# Side-chain replacements in a nanobody against an Imm33-like protein

The target was a bacterial Imm33-like domain-containing protein.

Target sequence: MNGISSQQLEVCLRFDAEPLVSPSDMKVGISRNVQDGVVPINGLRHVPVGDTTGWYIWAGEEVSEDSDFFVPLHVAHLADWCPQVIDYLALPPGSRFLLAPGYEDIWFDAAIVHE

Starting nanobody, numbered sequentially along the chain: QVQLVESGGALVQPGGSLRLSCAASGFTVSDYTIRWYRQAPGKEREWVAAIHVIGGLTTYEDSVKGRFTISRDDARNTVYLQMNSLKPEDTAVYYCAAVEFVVNPEKFTLRQRDHWGQGTQVTVSS

A model of the two together, with the target as the first chain:
Amino acid sequence: MNGISSQQLEVCLRFDAEPLVSPSDMKVGISRNVQDGVVPINGLRHVPVGDTTGWYIWAGEEVSEDSDFFVPLHVAHLADWCPQVIDYLALPPGSRFLLAPGYEDIWFDAAIVHE
Amino acid sequence: QVQLVESGGALVQPGGSLRLSCAASGFTVSDYTIRWYRQAPGKEREWVAAIHVIGGLTTYEDSVKGRFTISRDDARNTVYLQMNSLKPEDTAVYYCAAVEFVVNPEKFTLRQRDHWGQGTQVTVSS
Repeated sequence: MNGISSQQLEVCLRFDAEPLVSPSDMKVGISRNVQDGVVPINGLRHVPVGDTTGWYIWAGEEVSEDSDFFVPLHVAHLADWCPQVIDYLALPPGSRFLLAPGYEDIWFDAAIVHE
Repeated sequence: QVQLVESGGALVQPGGSLRLSCAASGFTVSDYTIRWYRQAPGKEREWVAAIHVIGGLTTYEDSVKGRFTISRDDARNTVYLQMNSLKPEDTAVYYCAAVEFVVNPEKFTLRQRDHWGQGTQVTVSS
């Protein structure tokens, strides 16, 4: 698969999910607090629009309503901010994950892709 | 209609225990992150504990760790907050909330839209 790592494919296979690449030159929305050791790490993938992958990534229990809570970040730089999410980036639109030490949850949320 | 109804609030002595219930109707609790919040008189509402979807990861605010336990009974569609070793500073109205997210792809934003219960009063006093 062009642009999809073997680790990303393995995650998709574990959850019986059709992979969709997150190209390195496209963007995720990511909160700065992913670098602060805050858990859990959340991922949510909407349908890609324009130069976005559709991914929103944040840490902790709440999303701030501040307009700059999510900042754009190219996938190529994501490992510098939040390396633990990389293997999940080929999960298809509607996918969500929660990560904490010793904890992994992945599921499909249909409301994400129909809203 | 999505509803959350808290119950179990009471007057208890310091060191006592209490279990709060958050009964849900109109949705399945395991499909949502469910949080307990509390609000003391004259203070802002603060997060207390959360139980997450599917795998049921639980998280706690530091001042309640080891004393409070959040749990979920899927058969009863209910979330519980077991509160042990209660202190006067735990006095508050306790609320449960079901977390929902709304994406606006045109503005590249994601925001939280929560469904709240009415609250139940917990008073810890000798």

All structures and outcomes here were computed from predicted models of the interface, and none was measured.

(1) The first replacement was Q112E in the nanobody's CDR3, where Gln112 hydrogen-bonded to the backbone of target Val63. The variant ranked higher than the starting design and became the current lead. Glu112 rested against Val63, and binder Arg111 reached target Glu65, while binder Arg35 and Tyr37 lost packing around target Glu61 and Glu62. These mixed changes did not clearly explain why an added acid was favored near an acidic loop.

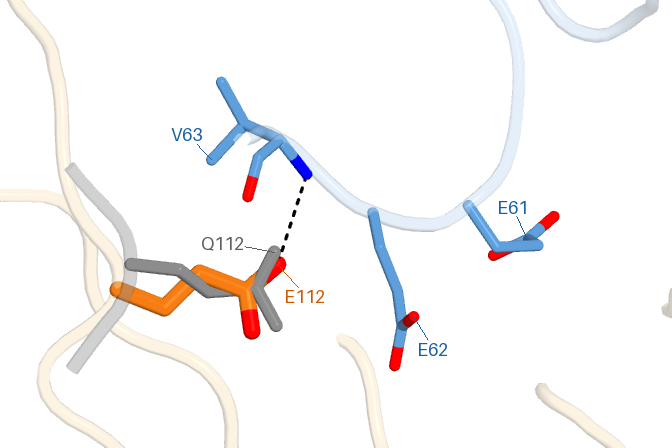
Q112E beside target Glu61, Glu62 and Val63, with the old side chain in gray, the new one in orange and target residues in blue. Here and below, any dashes link polar atoms that lie close in one sampled model; a bond that most other predictions lack is treated as absent in the text.

(2) K107P replaced a CDR3 lysine that had no lasting contact with the target. The result was a large predicted loss. Pro107 made no lasting contact either, but the nanobody shifted: its Phe108 left target Pro72, and its Leu110 left target Leu44 and Val63. Proline restricts the backbone and may have distorted the loop that positioned these hydrophobic residues.

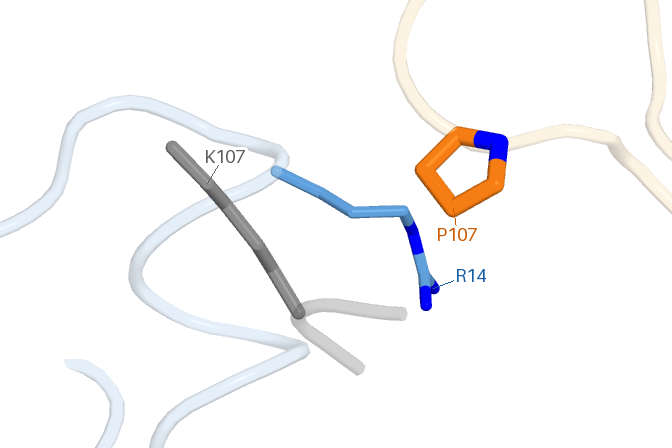
K107P and target Arg14, with the previous binder superimposed on the new pose.

(3) In CDR2, I54S replaced an isoleucine that only grazed target Asp105. The variant ranked level with the current lead and was not kept. Ser54 hydrogen-bonded to Asp105 and lay against target Trp107, while contacts along the target's acidic loop were both gained and lost. The new bond may have done little more than repay the cost of removing water from its partners.

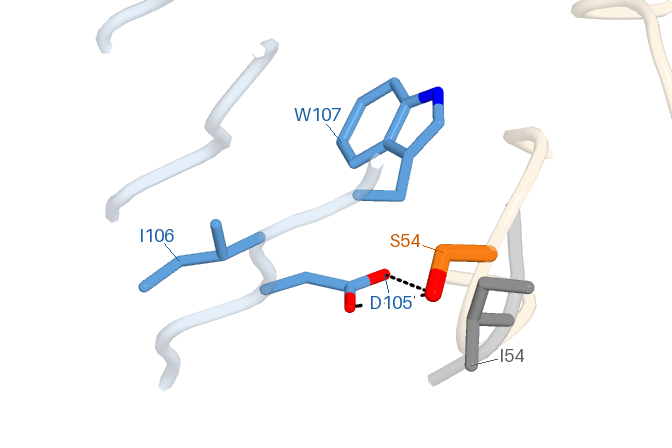
I54S with target Asp105, Ile106 and Trp107.

(4) L110T changed a CDR3 leucine nestled among target Leu44, Tyr56, Trp58, Val63 and Phe70. The modelled interaction got weaker, and leucine was retained. Thr110 touched only Phe70. Shorter and more polar, threonine probably could not fill this hydrophobic pocket.

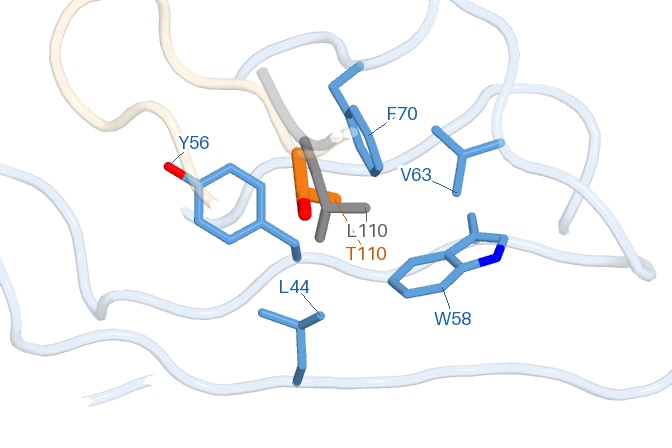
L110T with target Leu44, Tyr56, Trp58, Val63 and Phe70.

(5) V53T placed a hydroxyl group in CDR2, where Val53 leaned on target Trp107. Predicted affinity was essentially unchanged, and the current lead stood. Thr53 kept that contact and hydrogen-bonded to target Asp105, but binder Glu112 now lay close to the like charge of target Glu62. Repulsion or the cost of burying a polar group may have offset the bond.

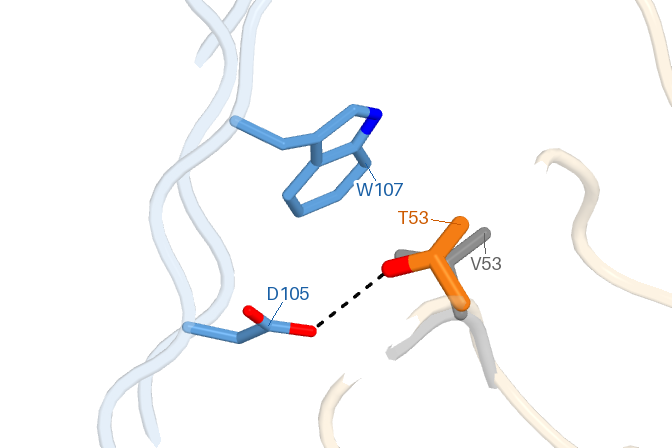
V53T with target Asp105 and Trp107.

(6) R35Y replaced the CDR1 arginine that hydrogen-bonded to the backbone of target Glu61. This variant scored far below the current lead. Tyr35 preserved the bond and packed against Glu61. Elsewhere, binder Phe101 lost target Val63, and new contacts formed with target Ala111, Val113 and Glu115. The contacts alone did not account for so large a drop, but removing a positive charge beside target Glu61 and Glu62 was a plausible cause.

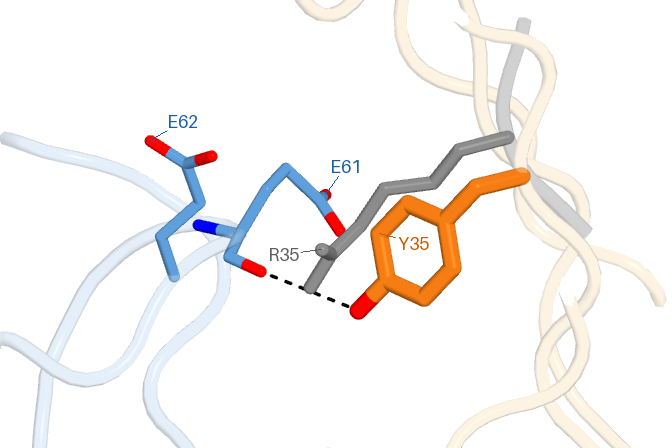
R35Y with target Glu61 and Glu62.

(7) P105E+T109S altered CDR3, where Pro105 sat against target His46 and Val49, and Thr109 brushed target Tyr56, Glu65, Asp66, Ser67 and Phe70. The pair ranked far lower and was discarded. The nanobody could not be placed reliably on the target, so no new contacts could be assigned. Exchanging a rigid, nonpolar proline for a flexible acid may have unsettled the loop, although this variant did not separate the replacements.

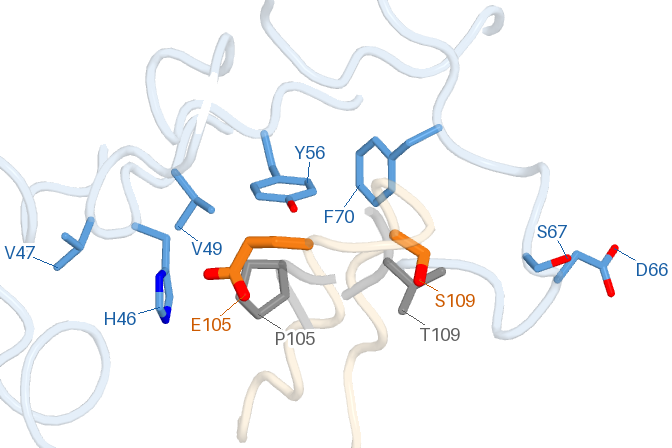
P105E+T109S with target His46, Val47, Val49, Tyr56, Asp66, Ser67 and Phe70.

(8) F101I+D114Y also lay in CDR3. Phe101 contacted target Leu44, Trp58, Val63 and Arg96, whereas binder Asp114 had no regular partner. The combination was expected to enhance affinity and joined Q112E in the current lead. Ile101 kept the packing against Leu44 and formed a main-chain hydrogen bond with target Val113, while Tyr114 only skimmed target Glu62. Binder Tyr32 gained target Ala111, and binder Arg35 again packed against Glu61 and Glu62, though some packing elsewhere was lost. A β-branched residue may have helped CDR3 pair with the target's C-terminal tail, but neither replacement could be credited alone.

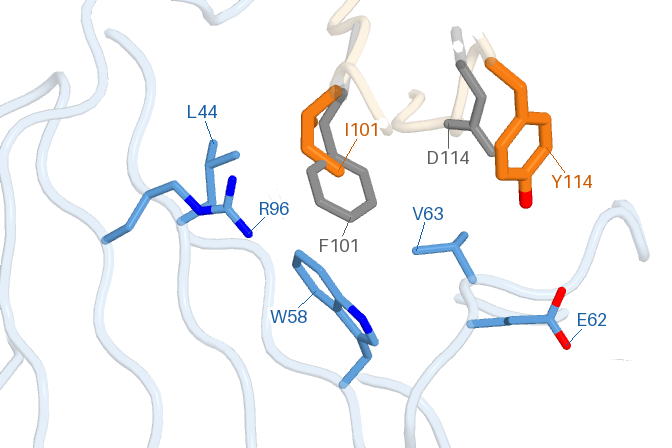
F101I+D114Y with target Leu44, Trp58, Glu62, Val63 and Arg96.

(9) G56D+F108Y changed a CDR2 glycine in slight contact with target Tyr103 and a CDR3 phenylalanine seated on target Val28, Gly29, Thr52 and Tyr56. A predicted loss followed, and neither replacement was kept. Asp56 remained at the margin of Tyr103. Tyr108 left Val28, Gly29 and Tyr56, lying instead against target Lys27, Asp51, Thr52 and Pro72 and hydrogen-bonding to Asp51. Its hydroxyl may have drawn the ring out of its seat, although the added charge in CDR2 could also have contributed.

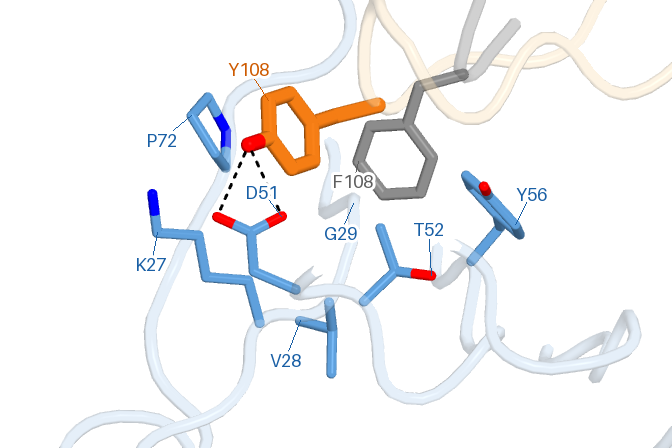
F108Y with target Lys27, Val28, Gly29, Asp51, Thr52, Tyr56 and Pro72.

(10) I54S+V102I replaced Ile54, which now packed against target Asp105 and Trp107, and CDR3 Val102, which touched target Val113 and Glu115. The ranking hardly moved, so the current lead remained. Ser54 hydrogen-bonded to Asp105 and still touched Trp107, Ile102 kept valine's partners, and binder Tyr114 gained a hydrogen bond to target Glu62. The extra carbon at position 102 apparently found little more to bury.

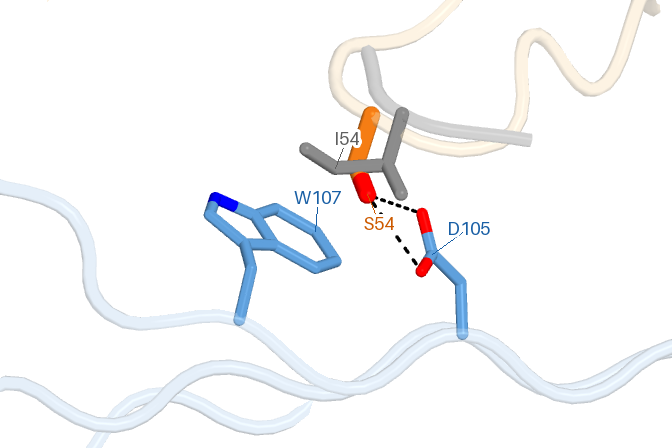
I54S with target Asp105 and Trp107.

(11) I54S was then made alone in the same lead, again removing the isoleucine beside target Asp105 and Trp107. It scored about the same and was set aside. Ser54 bonded to Asp105 but lost Trp107, and the backbone of binder Thr109 lost its hydrogen bond to target Tyr56. Together with variants 3 and 10, this suggested that a polar bond and nonpolar packing were roughly interchangeable here.

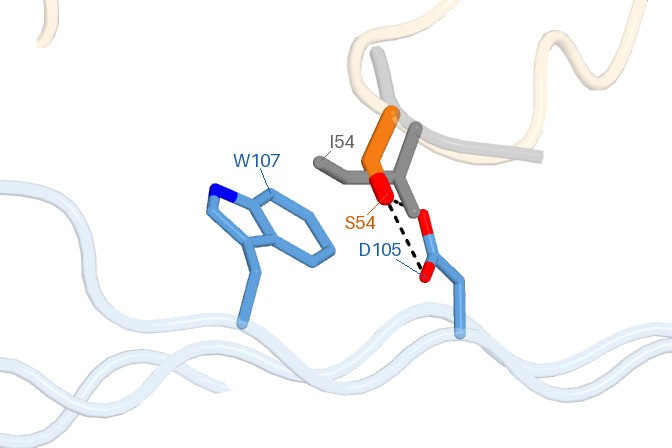
I54S beside target Asp105 and Trp107.

(12) T33I+V102R changed a CDR1 threonine at the edge of target Glu61 and the valine lying against target Val113 and Glu115. There was no clear predicted gain or loss, and the pair was not adopted. Ile33 lightly touched target Glu61 and Arg96, and Arg102 formed a salt bridge with Glu115. However, binder Ile101 and Val103 lost their main-chain hydrogen bonds to Val113, which may have cancelled any benefit of the charge pair.

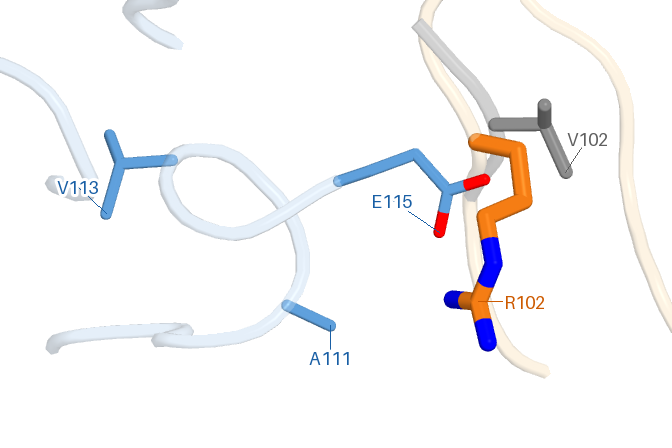
V102R with target Ala111, Val113 and Glu115.

(13) T109S removed a methyl group from the CDR3 residue whose backbone hydrogen-bonded to target Tyr56. The modelled interaction was about as strong as before, and threonine stayed. Ser109 made only glancing contact with target Tyr56 and Phe70. Some contacts with the target's tail disappeared, while binder Val103 gained Tyr56 and binder Phe108 gained target Phe70 and Val71, perhaps in compensation. This tolerance pointed to P105E as the likelier cause of the loss in variant 7, although the lead had since changed.

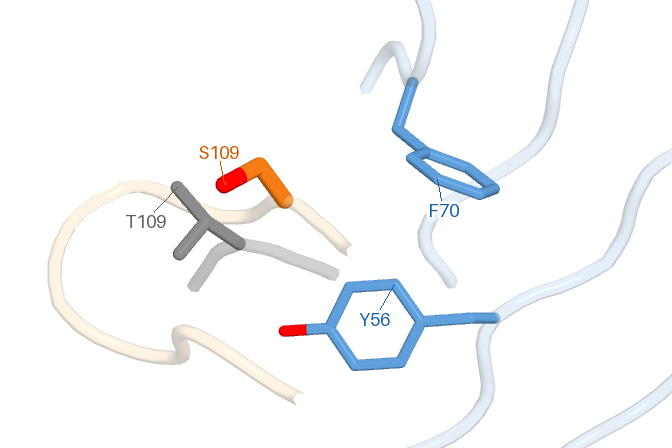
T109S with target Tyr56 and Phe70.

(14) V53P replaced the CDR2 valine resting on target Trp107. The variant ranked higher and became the current lead. Pro53 kept the same partner, and binder Phe108 regained target Pro72. So small a change in contacts offered little explanation. Since threonine had been neutral here in an earlier lead, proline may have helped by holding CDR2 in a suitable shape.

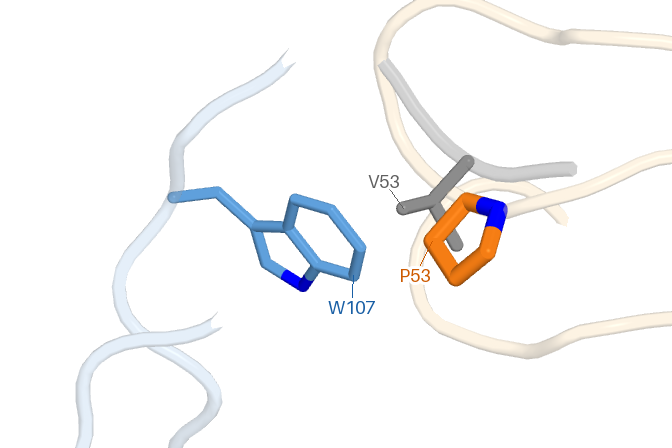
V53P with target Trp107.

(15) G55L added a side chain to the CDR2 glycine whose backbone hydrogen-bonded to target Asp105. It scored on a par with the current lead and was not carried forward. Leu55 preserved the bond and lay against target Tyr103 and Asp105. The added packing may have been too exposed to matter, or balanced by the loss of glycine's backbone freedom.

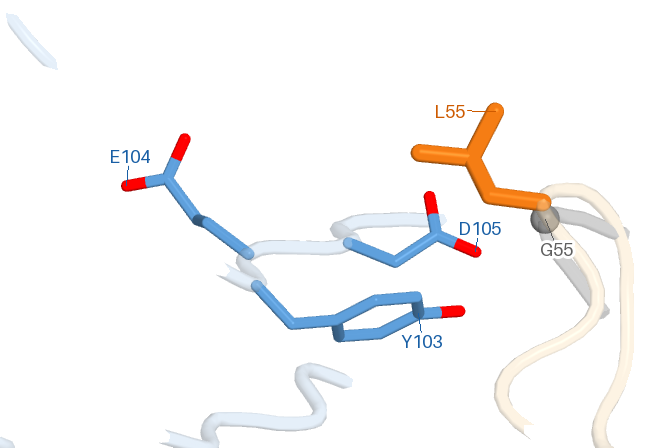
G55L with target Tyr103, Glu104 and Asp105.

The best design overall was variant 14, carrying V53P+F101I+Q112E+D114Y. It ranked far higher than the starting nanobody, and its interface was predicted with confidence.

Final sequence: QVQLVESGGALVQPGGSLRLSCAASGFTVSDYTIRWYRQAPGKEREWVAAIHPIGGLTTYEDSVKGRFTISRDDARNTVYLQMNSLKPEDTAVYYCAAVEIVVNPEKFTLRERYHWGQGTQVTVSS

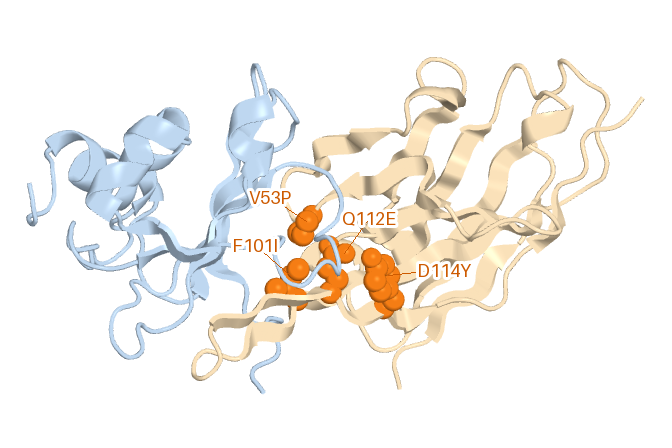
The final complex, with the target in pale blue, the binder in pale orange and the side chains of V53P+F101I+Q112E+D114Y as orange spheres.

The predictions favored a hydrophobic CDR3 at the heart of the interface. Binder position 110 suited a leucine filling the pocket around target Tyr56 and Trp58, position 108 a phenylalanine against target Val28 and Gly29, and position 105 a proline against target His46 and Val49. Binder Ile101 and Val103 paired through their backbones with the target's tail, though Ile101 was tested only together with Tyr114. Glutamate was preferred to glutamine at binder position 112. Outside CDR3, the models favored a positive Arg35 facing target Glu61 and Glu62, supported by hydrogen bonds from binder Tyr37, His52 and Thr59, and a rigid Pro53 against target Trp107.

The predictions argued against a small polar residue at binder position 110, proline at 107, tyrosine in place of Arg35 and, less certainly, glutamate at 105 or tyrosine at 108. Extra hydrogen bonds to target Asp105, a salt bridge to target Glu115 and more bulk at binder position 55 came with no net predicted gain.